We begin with a 125-residue nanobody and its target, a collagenase-like protease from a Bacteroidales bacterium.

The starting design: QVQLVESGGGSVQAGGSLRLSCVASGDISSIKIMGWFRQAPGKEREGVAALLVFDGRPYYADSVKGRFTVSLDNAKNTVYLQMNSLKPEDTALYYCAARDSYGGPWDNVKDYKYWGQGTQVTVSA

The target: MFNRGFWDGYYLGRRLGEWSQRHSSSATKRKEFIGIATNYFSNLEVGEFVVQTGEINIGDEIIIMGPTTGVLETCITEIHNNHGKAEKAVKGEVFAVRVPDKIRRNDKLYKLVLNT

Predicted starting complex, target first:
């Protein structure tokens, strides 16, 4: 049962993100600031982030933004903290996620949430 | 702290298969990558395969791609190396290794903090 969220979450995240971009003429979703990138390990395509507000959960659609990086969209399929695999990361926690393109320290992490 | 115990080595004829196992115990929650290395007599230890624990991504040396498969059973804290189509050149002492960092290439021996005692694989012509 390894990486079950990876298969389901990755697929659903891509479709939701792509679908949202196509249908969003009045911003049905908004960005919620979560935290910042603290590291990027290019050999393994791993980004580390610290949660500064709110929380991040498996299945969340995320946006990483920075002046050099631009905009990267992806989905959280696995969360790994100092204690191993986790279902979420909360304020003050550092977590890792697959990031297929280079990001930079202090790039901003947002999650996409529904407008109220 | 972290203990790694390999098993499954042995002697096999060229073209055969073996499955190595590595059981991890102790303070394993910090482990980021599990790897397999090998060392033939008179040669330096080299990376064979590795697995990124949190998403299961595998990495392979070019010499074993398509023949070897690394996998992880989280319930048993066991990493496996399925070795198919074995060649005499695969003869070596095989080590399980683990590291608690993402920095550096997957096959850099110096980045691995924990090592098993090794299990011998011998492939006869």
């Amino acid at each position: 049962m390894f990486n079950r969220g990876f298969w389901d979450g990755y697929y659903l995240g891509r479709r939701l993100g792509e679908w949202s971009q196509r249908h969003s003429s009045s911003a049905t979703k908004r960005k919620e600031f979560i935290g910042i990138a603290t590291n990027y390990f290019s050999n393994l395509e791993v980004g580390e982030f610290v949660v500064q507000t709110g929380e991040i959960n498996i299945g969340d659609e995320i946006i990483i933004m920075g002046p050099t990086t631009g905009v990267l969209e992806t989905c959280i399929t696995e969360i790994h903290n100092n204690h191993g695999k986790a279902e979420k990361a909360v304020k003050g926690e550092v977590f890792a996620v697959r990031v297929p393109d280079k990001i930079r320290r202090n790039d901003k992490l947002y999650k996409l949430v529904l407008n109220t | 702290q972290v203990q790694l115990v390999e098993s499954g080595g042995g002697s096999v004829q060229a073209g055969g298969s073996l499955r190595l196992s590595c059981v991890a115990s102790g303070d394993i929650s910090s482990i980021k990558i599990m790897g397999w290395f090998r060392q033939a007599p008179g040669k330096e230890r080299e990376g064979v395969a590795a697995l990124l624990v949190f998403d299961g991504r595998p990495y392979y040396a070019d010499s074993v791609k398509g023949r070897f498969t690394v996998s992880l059973d989280n319930a048993k804290n066991t990493v496996y190396l399925q070795m198919n189509s074995l060649k005499p050149e695969d003869t070596a002492l095989y080590y399980c290794a683990a590291r608690d960092s993402y920095g550096g290439p997957w096959d850099n021996v110096k980045d691995y903090k924990y090592w098993g005692q090794g299990t011998q694989v011998t492939v006869s012509a």

All the structures and binding effects here are computed predictions, not measurements. Residues are numbered sequentially along each chain, without an antibody scheme.

The nanobody sits across a patch of strands and loops. In CDR1, Ser29 meets target His83 and Gly84, and Ile33 rests on target Leu44. In CDR2, Phe54 lies against target Val46, Glu78, His80 and Val97, Tyr59 leans on target Leu44, and Arg57 forms a salt bridge with target Glu45. From CDR3, Tyr102 covers target Phe41, Leu44, Val46 and Ala96. Each mutant is compared with its parent, the best design so far.

Consider Leu52Val with Arg57Lys, both in CDR2. Do they raise, lower or preserve predicted binding? They raise it, and this mutant becomes the parent. Val52, like the leucine, only grazes the target. Lys57 gives up arginine's bonds to target Glu45 and the Leu44 backbone, but a close approach of like charges with target Arg98 also goes. Arg98 gains a salt bridge with binder Asp55 and a hydrogen bond with Tyr59, while binder Pro105 settles on target Asn43. Better partners for Arg98 may outweigh the lost contacts.

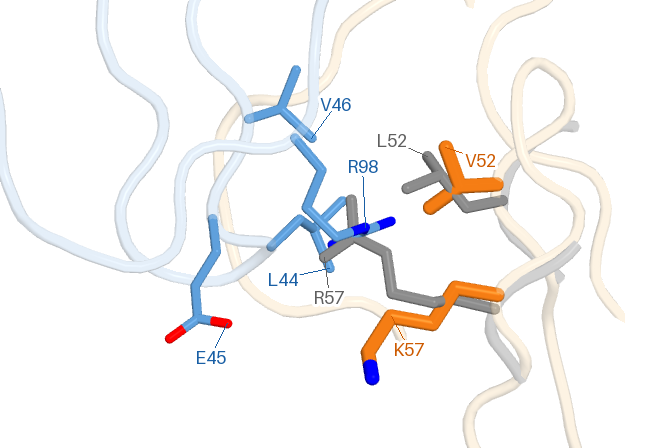
Arg57Lys and Leu52Val, with old side chains in gray, new ones in orange, and target Leu44, Glu45, Val46 and Arg98 in blue. In every panel, a dashed line is a polar contact in that particular model; the text goes by what most predictions agree on, which may be fewer bonds.

With Tyr59Val in CDR2 and Gly104Asn in CDR3, would the binder hold on more firmly? No, far less firmly by prediction, so the parent stays. Tyr59 lies on target Leu44 and hydrogen-bonds to its backbone and to Arg98, while Gly104 skims target Asn43 and Leu44. The mutant cannot be placed reliably. Valine lacks tyrosine's reach and hydroxyl, and asparagine may crowd the target loop, so either could be responsible.

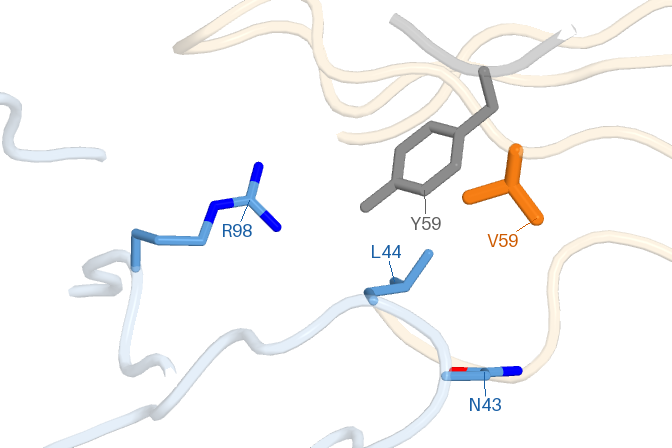
Tyr59Val beside target Asn43, Leu44 and Arg98.

What are Ile31Met and Ile33Val, in CDR1, likely to do to binding? The prediction is that they enhance it, and both are kept. Met31 loses isoleucine's faint touch on target His80, and the shorter Val33 draws back from target Leu44, against which binder Val52 now rests. Trimming one side chain may let another settle, though the contacts explain little of the gain.

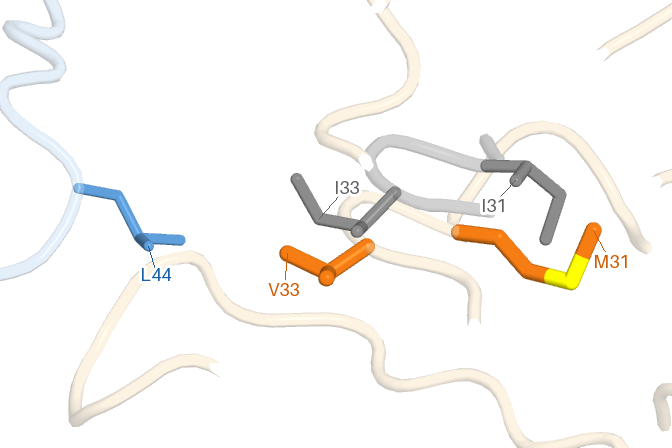
Ile33Val and Ile31Met, shown with target Leu44.

Tell me whether Ser29His in CDR1 with Gly103Asp in CDR3 leaves binding better or worse than the parent's. Better, as modelled, and we carry both forward. The parent's Ser29 has no lasting contact, whereas His29 lies against target His83. Asp103 presses on target Phe41, which glycine only brushed. Each adds contact surface, and we cannot divide the credit.

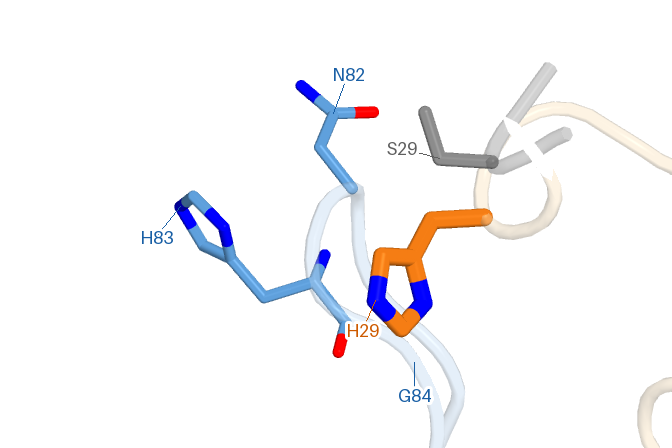
Ser29His beside target Asn82, His83 and Gly84.

Does Lys57Arg with Tyr102Arg improve binding, or is it a liability? It is a severe predicted liability, and we keep the parent. There, Lys57 lies along target Arg98, and Tyr102 spans target Phe41, Val46, Glu48 and Ala96. No trustworthy arrangement emerges for the mutant. A plausible cause is that arginine at 102 puts a charge, costly to bury, on a largely nonpolar patch.

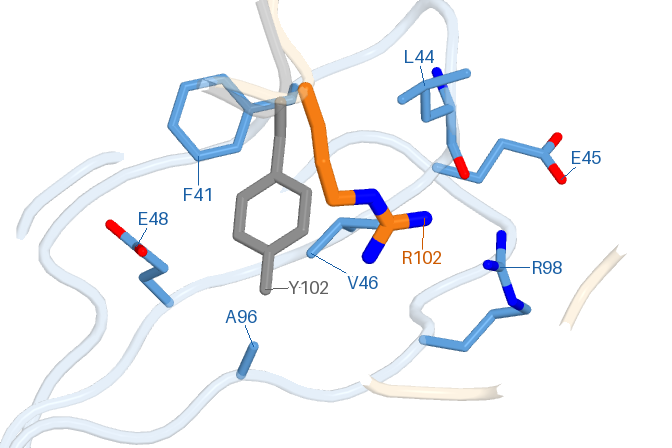
Tyr102Arg laid onto the parent's pose, near target Phe41, Val46, Glu48 and Ala96.

In your opinion, do Phe54Tyr and Tyr59Phe, in CDR2, push affinity up or down? Sharply down, the calculation says, so neither is kept. Phe59 still touches target Leu44 but has no hydroxyl to bond with its backbone. Tyr54 gains target Glu78 and a hydrogen bond to the Arg98 backbone, yet leaves Val46 and Ala96. New contacts from binder Lys32 and Tyr102 to target His80 do not compensate. It seems to matter which ring carries the hydroxyl.

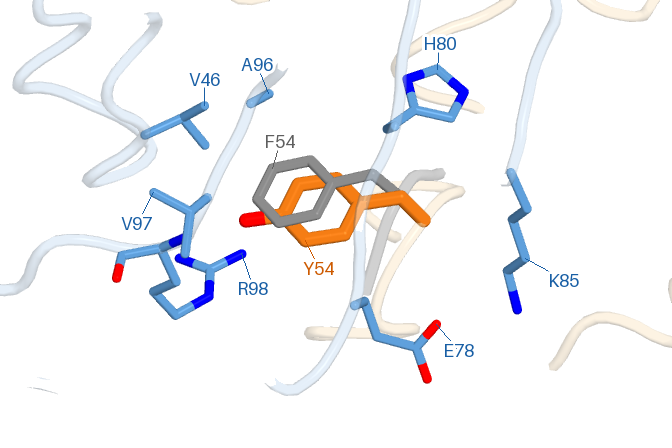
Phe54Tyr among target Val46, Glu78, His80, Ala96, Val97 and Arg98.

Consider Val53Ile in CDR2 with Tyr102Glu in CDR3. Is predicted binding raised, lowered or preserved? It is greatly lowered, and the parent stands. Val53 only skirts target His80, whereas Tyr102 covers the patch around target Phe41. The mutant's position is uncertain, but glutamate would remove the ring and bring a negative charge near target Glu48, making it the likelier culprit.

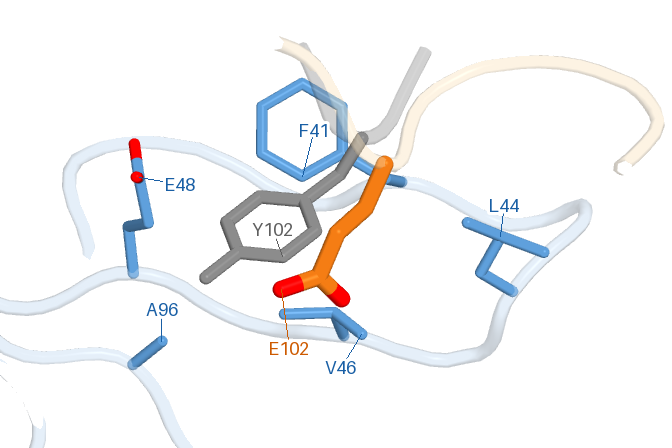
Tyr102Glu laid onto the parent's pose, with target Phe41, Leu44, Val46, Glu48 and Ala96.

Given Val33Ile in CDR1 and Val52Ile in CDR2, would the binder grip more firmly? No, its computed grip is much weaker, and both valines stay. Both isoleucines rest on target Leu44, which Val33 hardly reached, but binder Tyr59 loses its hydrogen bond to that residue's backbone. Extra bulk around Leu44 may push this bond out of alignment.

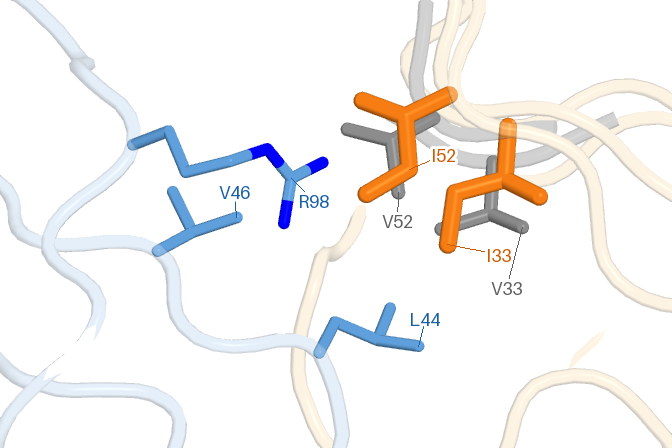
Val52Ile and Val33Ile with target Leu44, Val46 and Arg98.

What are Val52Phe and Phe54Tyr likely to do to binding? They are predicted to diminish it greatly, so both are dropped. In the parent, Val52 fits against target Leu44, and Phe54 against target Val46, His80, Ala96, Val97 and Arg98. The mutant finds no convincing fit. A ring at 52 may be too large, and a hydroxyl at 54 may disturb the neighboring packing.

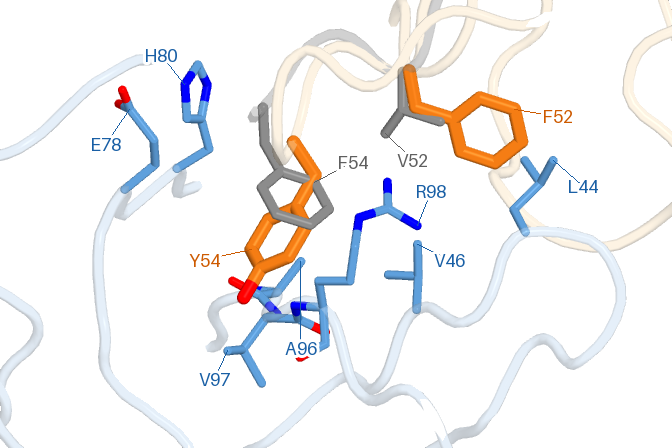
Phe54Tyr and Val52Phe laid onto the parent's pose, near target Leu44, Val46, His80 and Arg98.

Tell me whether Asp55Glu with Tyr59Asp, both in CDR2, makes binding better or worse. Far worse, by prediction, and the parent is unchanged. Its Asp55 pairs with target Arg98, and its Tyr59 holds target Leu44 by ring and hydroxyl. We have no dependable structure for the mutant. Glutamate keeps the charge but alters the reach, while aspartate at 59 is probably too short for either of tyrosine's jobs.

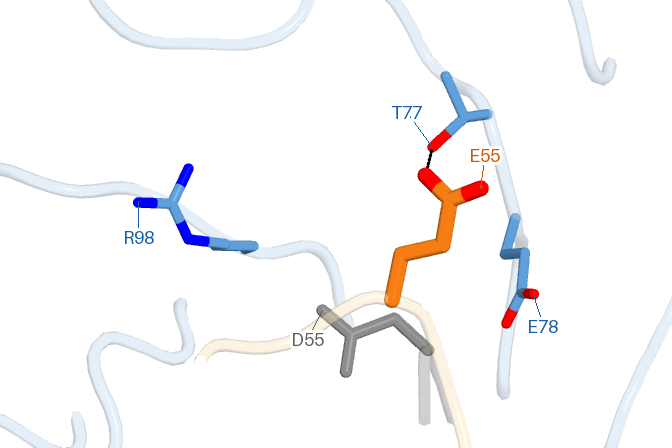
Asp55Glu beside target Thr77, Glu78 and Arg98.

Is His29Phe with Gly104Tyr an improvement or a liability? A heavy liability for modelled binding, so neither goes forward. His29 leans on target His83, and Gly104 passes lightly by target Asn43 and Leu44. The mutant's placement is too doubtful to reveal contacts. Phenylalanine at least keeps a ring at 29, whereas tyrosine at 104 may demand space or a backbone shape that CDR3 cannot supply.

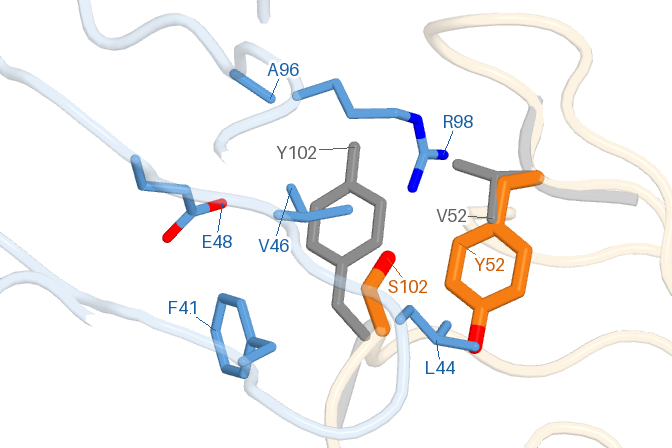
Tyr102Ser and Val52Tyr laid onto the parent's pose.

WAITThe pair just named, Val52Tyr in CDR2 with Tyr102Ser in CDR3, is a separate mutant, made from the same parent just before His29Phe with Gly104Tyr. Does it help or hurt? It hurts predicted binding badly and is discarded, with no settled position on the target. Serine cannot cover the patch around target Phe41 as Tyr102 does, and tyrosine may crowd target Leu44 where Val52 fits. Like the His29Phe and Gly104Tyr pair that follows it, it puts a large ring where the parent has a small residue.

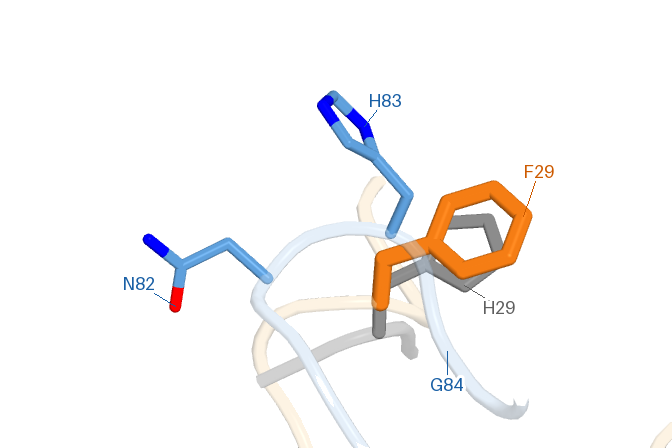
His29Phe, from the mutant with Gly104Tyr, beside target Asn82, His83 and Gly84.

Consider His29Phe with Lys57Arg. Does this pairing raise, lower or preserve predicted binding? It lowers it, and the parent remains. Phe29 lies on target His83 and Gly84. Arg57 bonds to the target's Leu44 backbone but brings its charge close to Arg98, which loses its salt bridge with binder Asp55 and its contact with Phe54. The starting design also had Arg57 and lacked that bridge, suggesting that arginine interferes. Since this mutant still docks, Tyr102Arg and Gly104Tyr look the likelier causes of the earlier collapses.

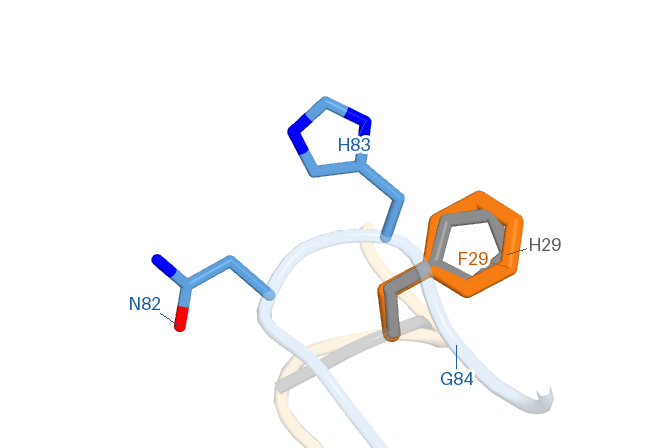
His29Phe with target Asn82, His83 and Gly84.

With Lys32Thr in CDR1 and Tyr102Phe in CDR3, would the binder hold on more firmly? Yes, by prediction, and this becomes the parent. Thr32 brushes target His80, where lysine had no stable contact. Phe102 keeps target Phe41, Val46 and Ala96, leaves Glu48, and adds Leu44 and His80. Binder His29 gains a backbone hydrogen bond with target Gly84, Asp55 meets target Glu78, and Phe54 trades target Ala96 and Arg98 for Ile79. Losing the hydroxyl may seat the ring better, though Thr32 could contribute.

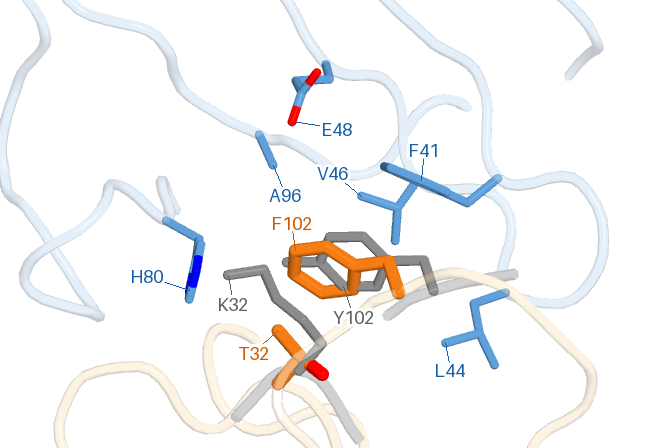
Tyr102Phe and Lys32Thr among target Phe41, Leu44, Val46, Glu48, His80 and Ala96.

What are Phe102Arg and Pro105Asp, in CDR3, likely to do? They are expected to diminish binding severely, so we keep the parent. Its Phe102 fills the nonpolar patch and its Pro105 rests on target Asn43, while the mutant has no reliable docking. Two charges replace two nonpolar rings, and losing proline may also loosen the loop.

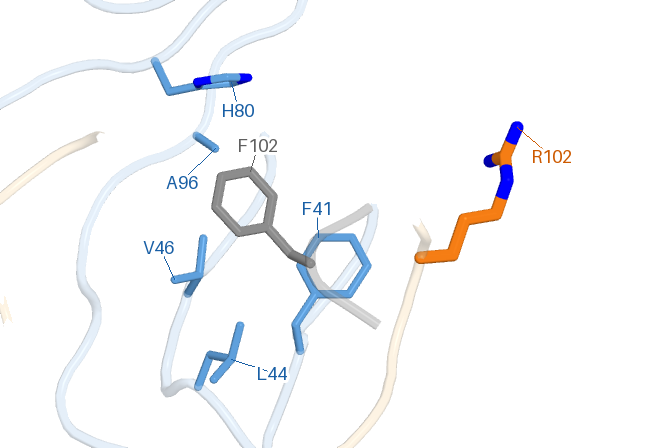
Phe102Arg laid onto the parent's pose, with target Phe41, Leu44, Val46, His80 and Ala96.

Tell me whether Phe54Tyr with Gly104Glu binds better or worse than the parent. Much worse, as computed, and neither is retained. Phe54 nestles among target Val46, Glu78, Ile79, His80 and Val97, and Gly104 skims target Asn43 and Leu44. The mutant cannot be positioned with confidence, so we can only infer that one or both sites resent added polar bulk.

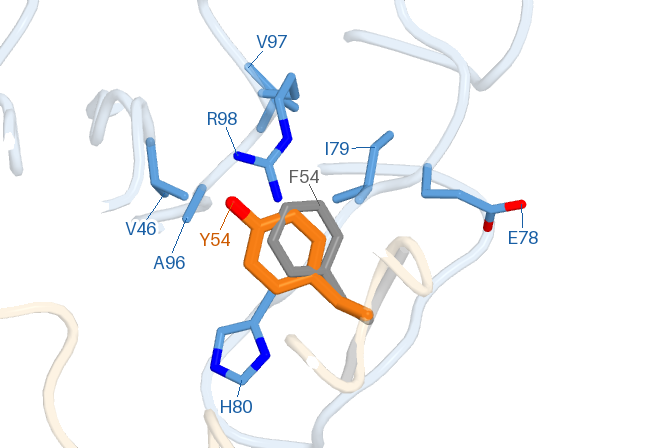
Phe54Tyr laid onto the parent's pose, among target Val46, Glu78, Ile79, His80 and Val97.

The best design therefore carries Ser29His, Ile31Met, Lys32Thr, Ile33Val, Leu52Val, Arg57Lys, Tyr102Phe and Gly103Asp. It is predicted to bind far better than the start, with a confidently modelled interface.

Its sequence: QVQLVESGGGSVQAGGSLRLSCVASGDIHSMTVMGWFRQAPGKEREGVAALVVFDGKPYYADSVKGRFTVSLDNAKNTVYLQMNSLKPEDTALYYCAARDSFDGPWDNVKDYKYWGQGTQVTVSA

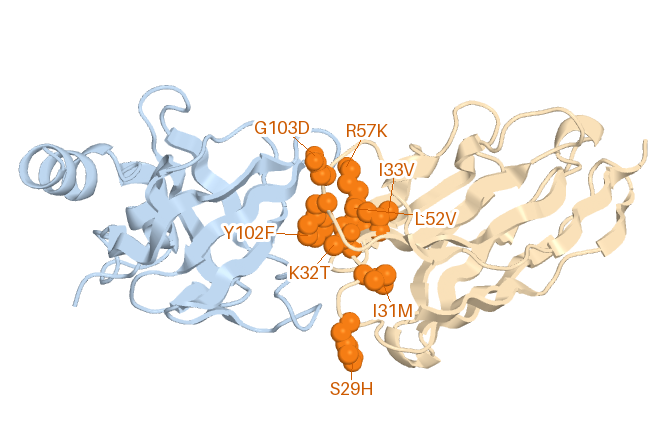
The whole final complex, with the target in pale blue, the binder in pale orange, and side chains that differ from the start as orange spheres.

So what does this target want? The predictions favor an aromatic core on the binder: Phe102 on the patch around target Phe41 and Val46, Phe54 between target Val46 and His80, and Tyr59 with its hydroxyl on the target's Leu44 backbone. Near Leu44 they favor compact valines at 33 and 52, and near target Arg98, Asp55 with Lys57. At the rim, binder His29, Asp103 and Pro105 meet target His83, Phe41 and Asn43, respectively.

They disfavor charged or small residues at 102, tyrosine at 54, loss of tyrosine at 59, bulk at 52, arginine at 57 and replacement of Gly104. Because the mutations all came in pairs, each preference is an inference, firmest where different pairings agree.